Scientist: The target is a polymerase beta nucleotidyltransferase domain-containing protein from Bacillota.

Target sequence: MDKELLDRFKAFLIKKDNIVFAYVFGSFVSGTQTKDSDVDFAVYLSKVDIDAAEYLGMKVELMDIAKRDVDIVILNSANPLVKNEIFGSGVRLFSKDEELESDFIVKSLFEYEDMKKYYKLSYDTMIERLRKEVSDNG

Starting minibinder: MESKEEIVDKIAEKIFKFFKMVKGHDPKIVLEKLEKYAEERNGKTTLIQIGLIAFLRVYIAEGDNSDDDKKIFEMIKKIVKKSGKYEEMEKELQ

Predicted complex (target, then binder):
């Protein structure tokens, strides 16, 4: 993983007043990337009200640094599976508020486990309804 | 049928994965947040999450705060074995 490139990502993103902490994740950090692979960023915003122009401008600047396409995940509204991947295998670029970050990560641990239970229950219920429906129609 | 050691390894791997998510953060702050949210959940906290809390208490109390993943993993395994709850914890993995 290119340490100089990570430092450049950090230097750009840390200057954004609205970004509290940021990660790089996905194939770029796992060592499975190709030259054409996107670079995945995750950012936590102090104000979740980011307009399209601000988002696009950030994406364009990061693409210029990375020399490839990028994706930017807004952590504030990300689903628990995505957050689990980001915090489990991502690389932290910076944090301006470590207590807020720790709180968010811990909360996402609980959310992830709750979602797993909910999806298992929903899946089991769906399979039972399908099994019953097949039985009734036979 | 899985052996006791195989079940303990699976549970310890899950707890270790959670620890890796918070590795590099102040473990006292992490523990405070974990205990806060565990209390707020009114009994919905999983046995595996309780295991993570127990591990962090031991990790902080030892004061070494080693970054040695093997040592950390062995500490987690000892806590899982000592709990006597690893079969119940295994059901939570499903």
């Amino acid at each position: 993983m290119d340490k100089e490139l990570l430092d450049r990502f950090k230097a750009f993103l840390i200057k954004k007043d609205n970004i509290v902490f940021a990660y790089v994740f996905g194939s770029f950090v796992s060592g499975t990337q190709t030259k054409d692979s996107d670079v995945d960023f995750a950012v936590y915003l102090s104000k979740v009200d980011i307009d399209a122009a601000e988002y696009l401008g950030m994406k364009v600047e990061l693409m210029d640094i990375a020399k490839r396409d990028v994706d930017i995940v807004i952590l504030n509204s990300a689903n628990p599976l995505v957050k689990n991947e980001i915090f489990g295998s991502g690389v932290r670029l910076f944090s301006k508020d470590e207590e807020l970050e720790s709180d968010f990560i811990v909360k996402s641990l609980f959310e992830y486990e709750d979602m797993k239970k909910y999806y298992k229950l929903s899946y089991d219920t769906m399979i039972e309804r399908l099994r019953k429906e097949v039985s009734d129609n036979g | 049928m899985e052996s006791k050691e195989e079940i303990v390894d699976k549970i310890a791997e899950k707890i270790f994965k959670f620890f890796k998510m918070v590795k590099g953060h102040d473990p006292k702050i992490v523990l405070e947040k974990l205990e806060k949210y565990a209390e707020e959940r009114n009994g919905k906290t999983t046995l595996i999450q309780i295991g993570l809390i127990a591990f962090l208490r031991v990790y902080i109390a030892e004061g070494d705060n080693s970054d040695d993943d093997k040592k950390i993993f062995e500490m987690i395994k000892k806590i899982v074995k000592k709990s006597g709850k690893y079969e119940e914890m295994e059901k939570e993995l499903q």

All structures and outcomes here are computed predictions, with no lab measurement behind them.

Would you expect K4E with L34M to loosen the binder's hold on the target?

Colleague: Yes, the predicted hold loosens greatly, and no reliable complex emerges. Binder Lys4 has no steady target contact, while Leu34, on helix 2, rests against target Val106 and Phe110. Flexible methionine may fit there poorly, but the two mutations cannot be separated.

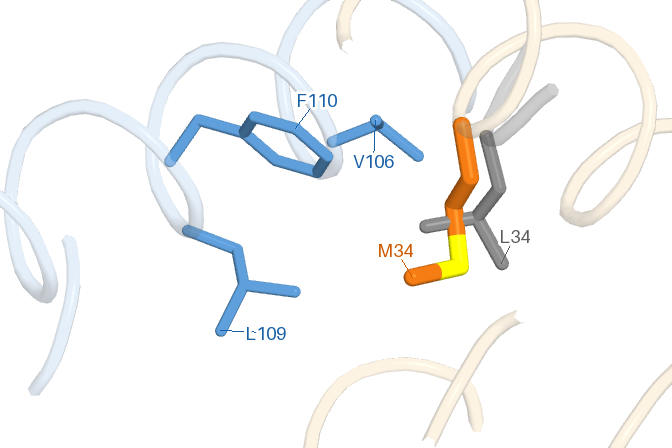
L34M beside target Val106, Leu109 and Phe110, with the old side chain gray, the new one orange and target residues blue. Throughout, dashed lines are the polar contacts of just the one model drawn; the text goes by what most predictions agree on, which may be fewer bonds.

Scientist: What happens to affinity with Y37F and R41G?

Colleague: Predicted affinity falls sharply, leaving the binder's placement uncertain. Phenylalanine lacks the hydroxyl that lets binder Tyr37 hydrogen-bond to target Asp103. Glycine removes binder Arg41's salt bridge to Asp114 and its packing against Phe110. Either loss could matter.

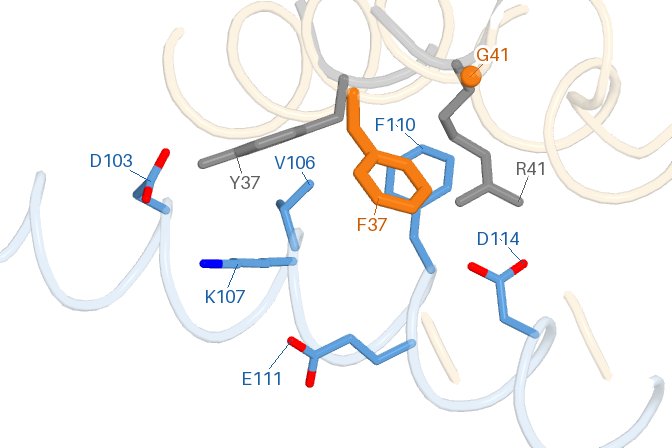
Y37F and R41G laid onto the template's pose, near target Asp103, Phe110 and Asp114.

Scientist: After K17N and Y37R, how well does it bind?

Colleague: Much less well, the predictions say, with no dependable docking. Binder Lys17 only grazes target Asn84, whereas Tyr37 lies against target Asp103, Lys107 and Phe110. Replacing that ring is the more obvious disturbance, but this pair cannot establish the cause.

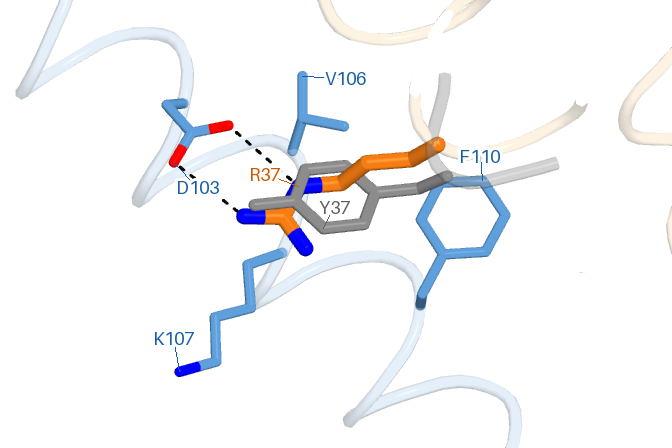
Y37R near target Asp103, Lys107 and Phe110.

Scientist: Can I order G24H without worrying about losing binding?

Colleague: Yes, predicted binding holds steady. Gly24, in a binder loop, just brushes target Arg92 and Glu98, and histidine now leans on Arg92. Neighboring binder His25 trades hydrogen bonds to Arg92 and Glu101 for one to Glu98, perhaps cancelling any gain. The starting design remains the template.

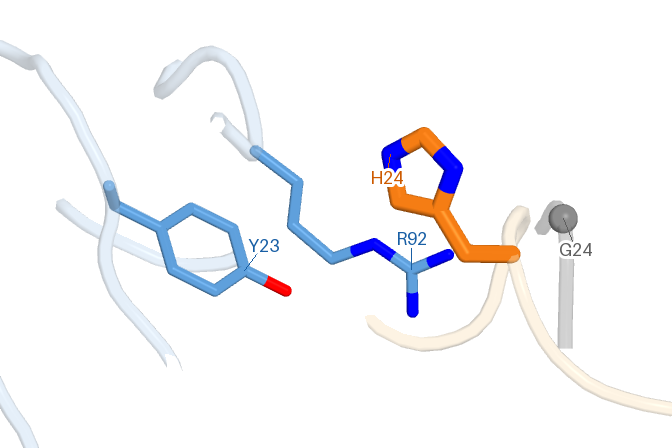
G24H beside target Tyr23 and Arg92.

Scientist: After F18W and Q49Y, does it bind more or less avidly?

Colleague: Far less avidly in the prediction, which finds no convincing arrangement. Binder Phe18, on helix 1, contacts target Leu109 and Glu113, and Gln49, on helix 3, contacts Phe110. Both replacements are bulkier and may crowd that target helix.

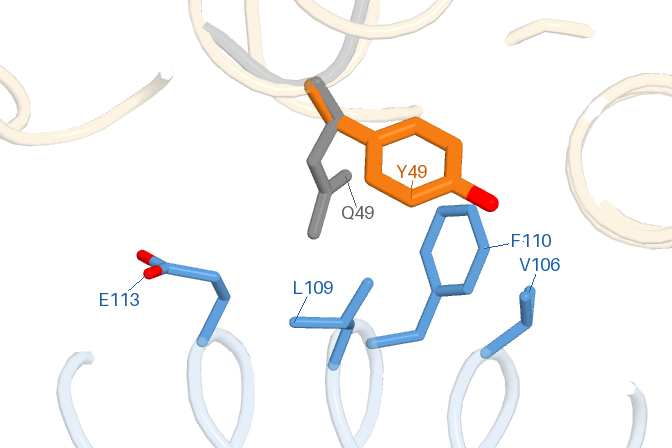
Q49Y laid onto the template's pose, near target Leu109, Phe110 and Glu113.

Scientist: What happens to binding when it carries M21L and H25N?

Colleague: Predicted binding deteriorates badly, and the complex is unresolved. Binder Met21 packs against target Phe87 and Ile105, while His25 touches Glu101, Ser102 and Ile105 besides making its hydrogen bonds. Shorter side chains might cover this patch poorly, though neither mutation is isolated.

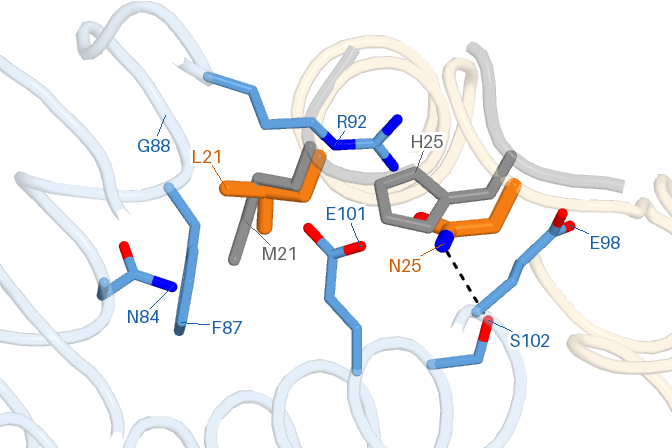
M21L and H25N near target Phe87, Arg92, Glu101 and Ser102.

Scientist: Would you expect H25L to loosen the hold?

Colleague: No, the predicted hold tightens greatly, and this becomes the template. Leucine gives up histidine's hydrogen bonds but still packs against target Glu101 and Ser102. Binder Gly24 gains a backbone hydrogen bond to target Arg92, and binder Met21 reaches Asn84. The loop may settle better around a nonpolar side chain.

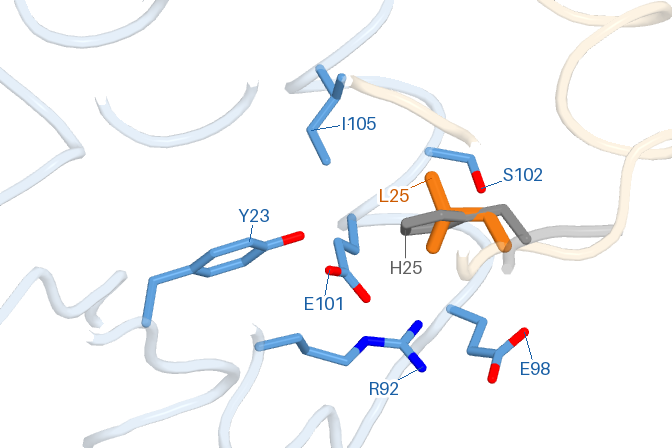
H25L near target Arg92, Glu101 and Ser102.

Scientist: What does M21I do to affinity?

Colleague: Predicted affinity is about level, so the template stays. Isoleucine keeps contact with target Phe87 and Leu109 but exchanges Asn84 and Ile105 for Gly88. Binder Leu25 picks up Ile105 while Phe18 loses Leu109, which looks like an even trade in packing.

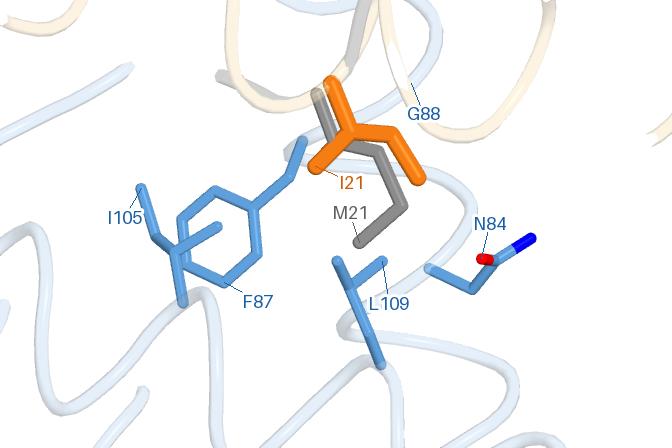
M21I near target Phe87, Gly88 and Leu109.

Scientist: How well does it bind with M21I and G24L together?

Colleague: Far less well in the model, with no trustworthy placement. Since M21I alone is neutral, suspicion falls on G24L. Leucine may disturb the loop where binder Gly24's backbone bonds to target Arg92. Size alone seems an insufficient explanation, since histidine is tolerated in the starting design.

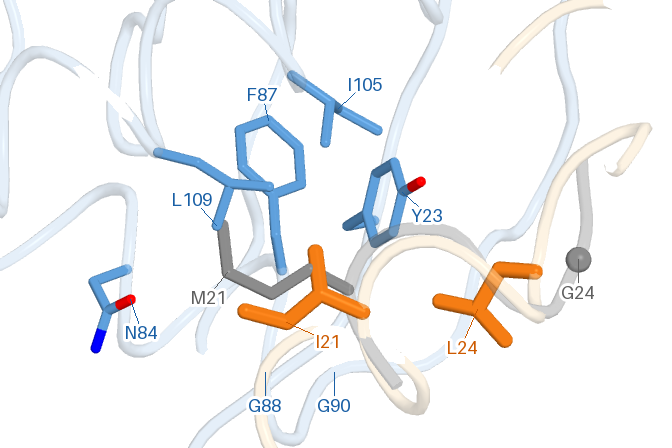
M21I and G24L near target Tyr23, Phe87 and Gly88.

Scientist: Can I safely order M21S with D26F?

Colleague: No, predicted binding drops steeply, and the docking is unclear. Serine is probably too small to replace binder Met21's packing against target Asn84, Phe87, Ile105 and Leu109. Binder Asp26 has no steady target contact, but phenylalanine there could alter the loop.

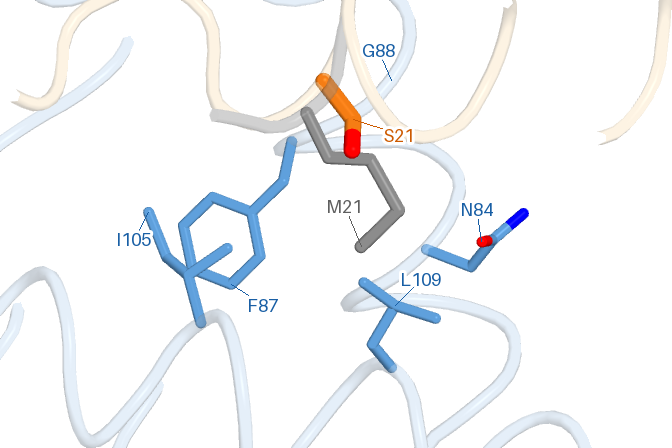
M21S laid onto the template's pose, near target Phe87, Ile105 and Leu109.

Scientist: Does K33Y make it bind more or less avidly?

Colleague: Much less avidly, as modelled, with no credible complex. Binder Lys33, on helix 2, forms salt bridges with target Glu99 and Asp103 and lies against Val106. A bulky, neutral ring cannot supply that positive charge, which plausibly explains the loss.

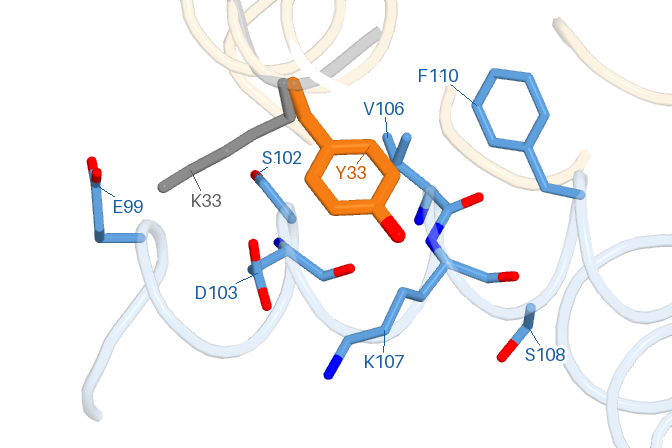
K33Y laid onto the template's pose, near target Glu99, Asp103 and Val106.

Scientist: What happens to binding with G24H and Y37R?

Colleague: Predicted binding improves, and both mutations enter the template. Binder His24 replaces glycine's backbone bond with hydrogen bonds to target Tyr23 and Glu101, and rests on Arg92. Binder Arg37 turns tyrosine's hydrogen bond to Asp103 into a salt bridge, which Lys33 gives up, and still packs against Lys107 and Phe110. Neither mutation earns the credit alone, but the earlier loss with K17N evidently doesn't rule out arginine here.

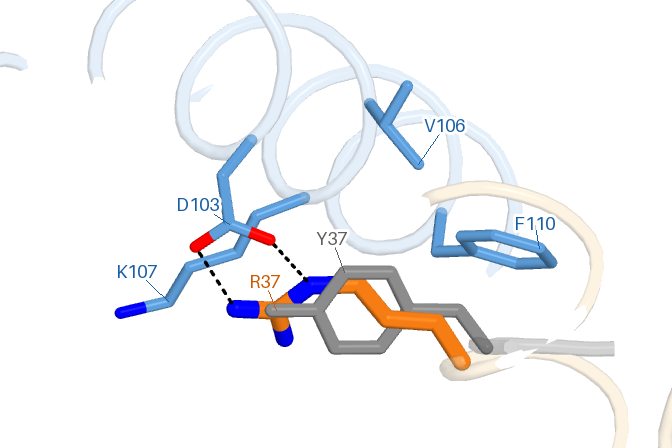
Y37R beside target Asp103, Lys107 and Phe110.

Scientist: Would you expect L25G with K33M to loosen the hold?

Colleague: Yes, the predicted hold loosens considerably. Binder Leu25 packs against target Glu98, Glu101 and Ser102, whereas glycine scarcely reaches Ser102, and neighboring His24 loses its bond to Tyr23. Binder Met33 preserves lysine's packing but forfeits the Glu99 salt bridge. Both changes could contribute.

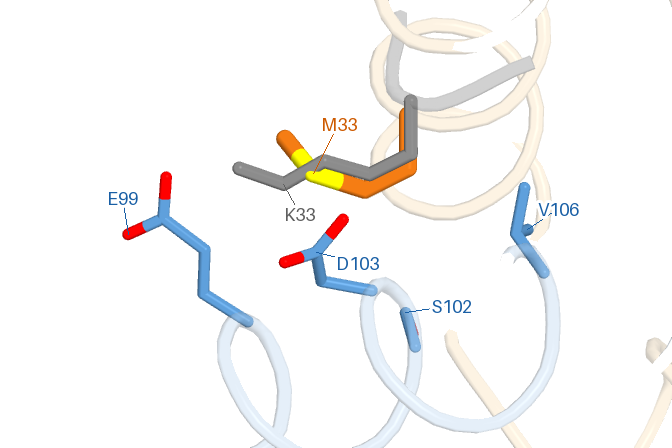
K33M near target Glu99, Ser102, Asp103 and Val106.

Scientist: What happens to affinity when I29S is introduced?

Colleague: Predicted affinity falls. On binder helix 2, serine replaces isoleucine's packing against target Glu99 with a hydrogen bond, and binder Lys33 stops packing there too. An exposed hydrogen bond competes with water, so it may not repay the lost contact.

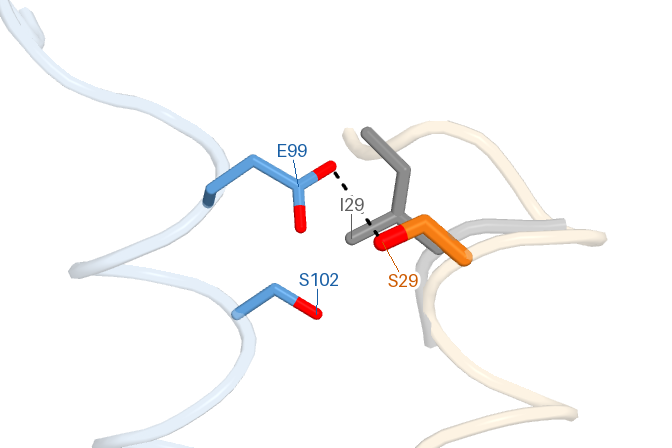
I29S beside target Glu99 and Ser102.

Scientist: After H24N and V58K, how well does it bind?

Colleague: Much less well, by prediction. Binder Asn24 makes only a backbone bond to target Arg92, losing histidine's packing there and its bonds to Tyr23 and Glu101. Binder position 58 has no steady target contact either way, though lysine might unsettle helix 3.

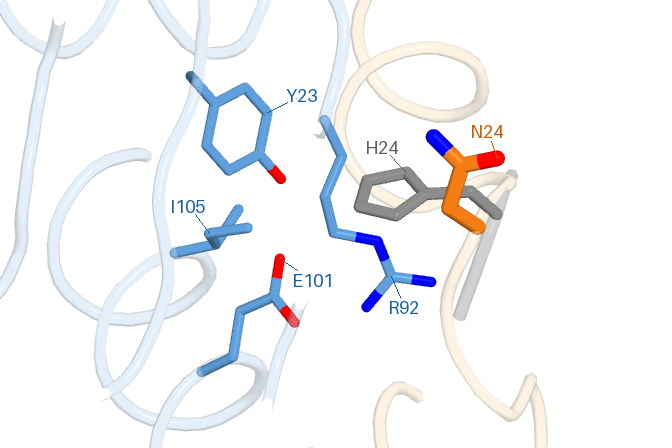
H24N near target Tyr23, Arg92 and Glu101.

Scientist: Can I order M21Q with Q49I without worrying about losing binding?

Colleague: Yes, binding is predicted to improve, and both carry forward. Binder Gln21 retains methionine's packing against target Phe87 and Gly88, and its amide hydrogen-bonds to Asn84. Binder Ile49 keeps glutamine's contact with Phe110 and adds Glu113. Binder Thr46 also gains a hydrogen bond to Glu113, and Phe18 reaches Tyr112, although Leu34 loses Phe110. The gain belongs to the pair.

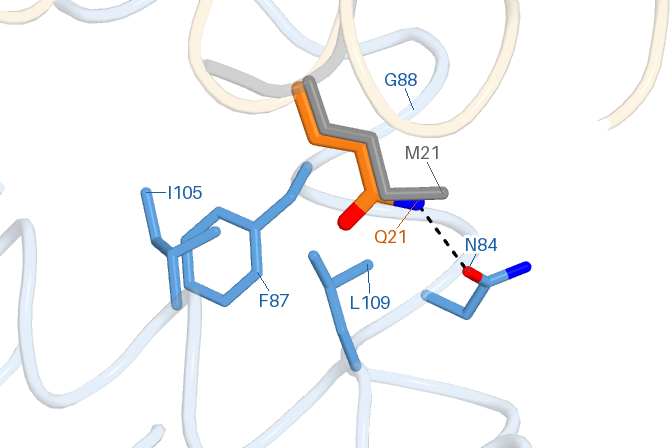
M21Q near target Asn84, Phe87 and Gly88.

Scientist: Which design comes out best overall?

Colleague: That variant, carrying M21Q, G24H, H25L, Y37R and Q49I. Its interface is confidently modelled, and its predicted binding is far better than the starting design's.

Final sequence: MESKEEIVDKIAEKIFKFFKQVKHLDPKIVLEKLEKRAEERNGKTTLIIIGLIAFLRVYIAEGDNSDDDKKIFEMIKKIVKKSGKYEEMEKELQ

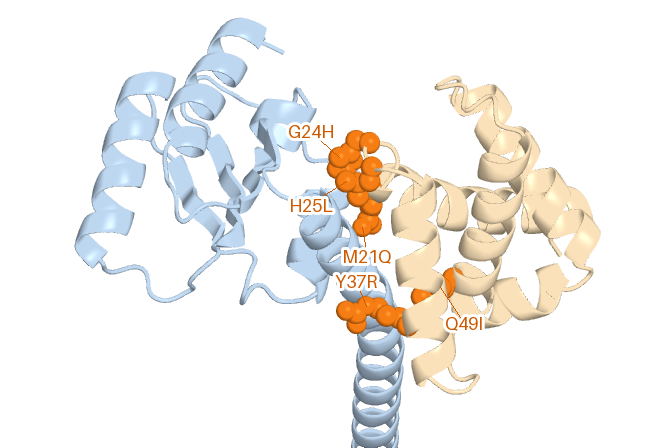
The final complex, with the target pale blue, the binder pale orange and side chains that differ from the start as orange spheres.

Scientist: So what does this target want from a binder?

Colleague: The predictions favor nonpolar packing along the target helix bearing Ile105, Val106, Leu109 and Phe110, supplied by binder Phe18, Val22, Leu34 and Ile49. They also favor positive charges at binder positions 33, 37 and 41, facing target Glu99, Asp103 and Asp114.

In the binder's loop, Leu25 is the clearest single gain, and His24 suits target Tyr23, Arg92 and Glu101. Binder position 21 accepts methionine, isoleucine or glutamine against target Phe87, while position 29 prefers isoleucine to serine.

The predictions argue against replacing binder Lys33 with a neutral ring or giving up packing merely to add a hydrogen bond. Bulkier rings at binder positions 18 and 49, tiny side chains at 21, 25 and 41, and leucine or asparagine at 24 also look risky, though that evidence comes only from paired mutations.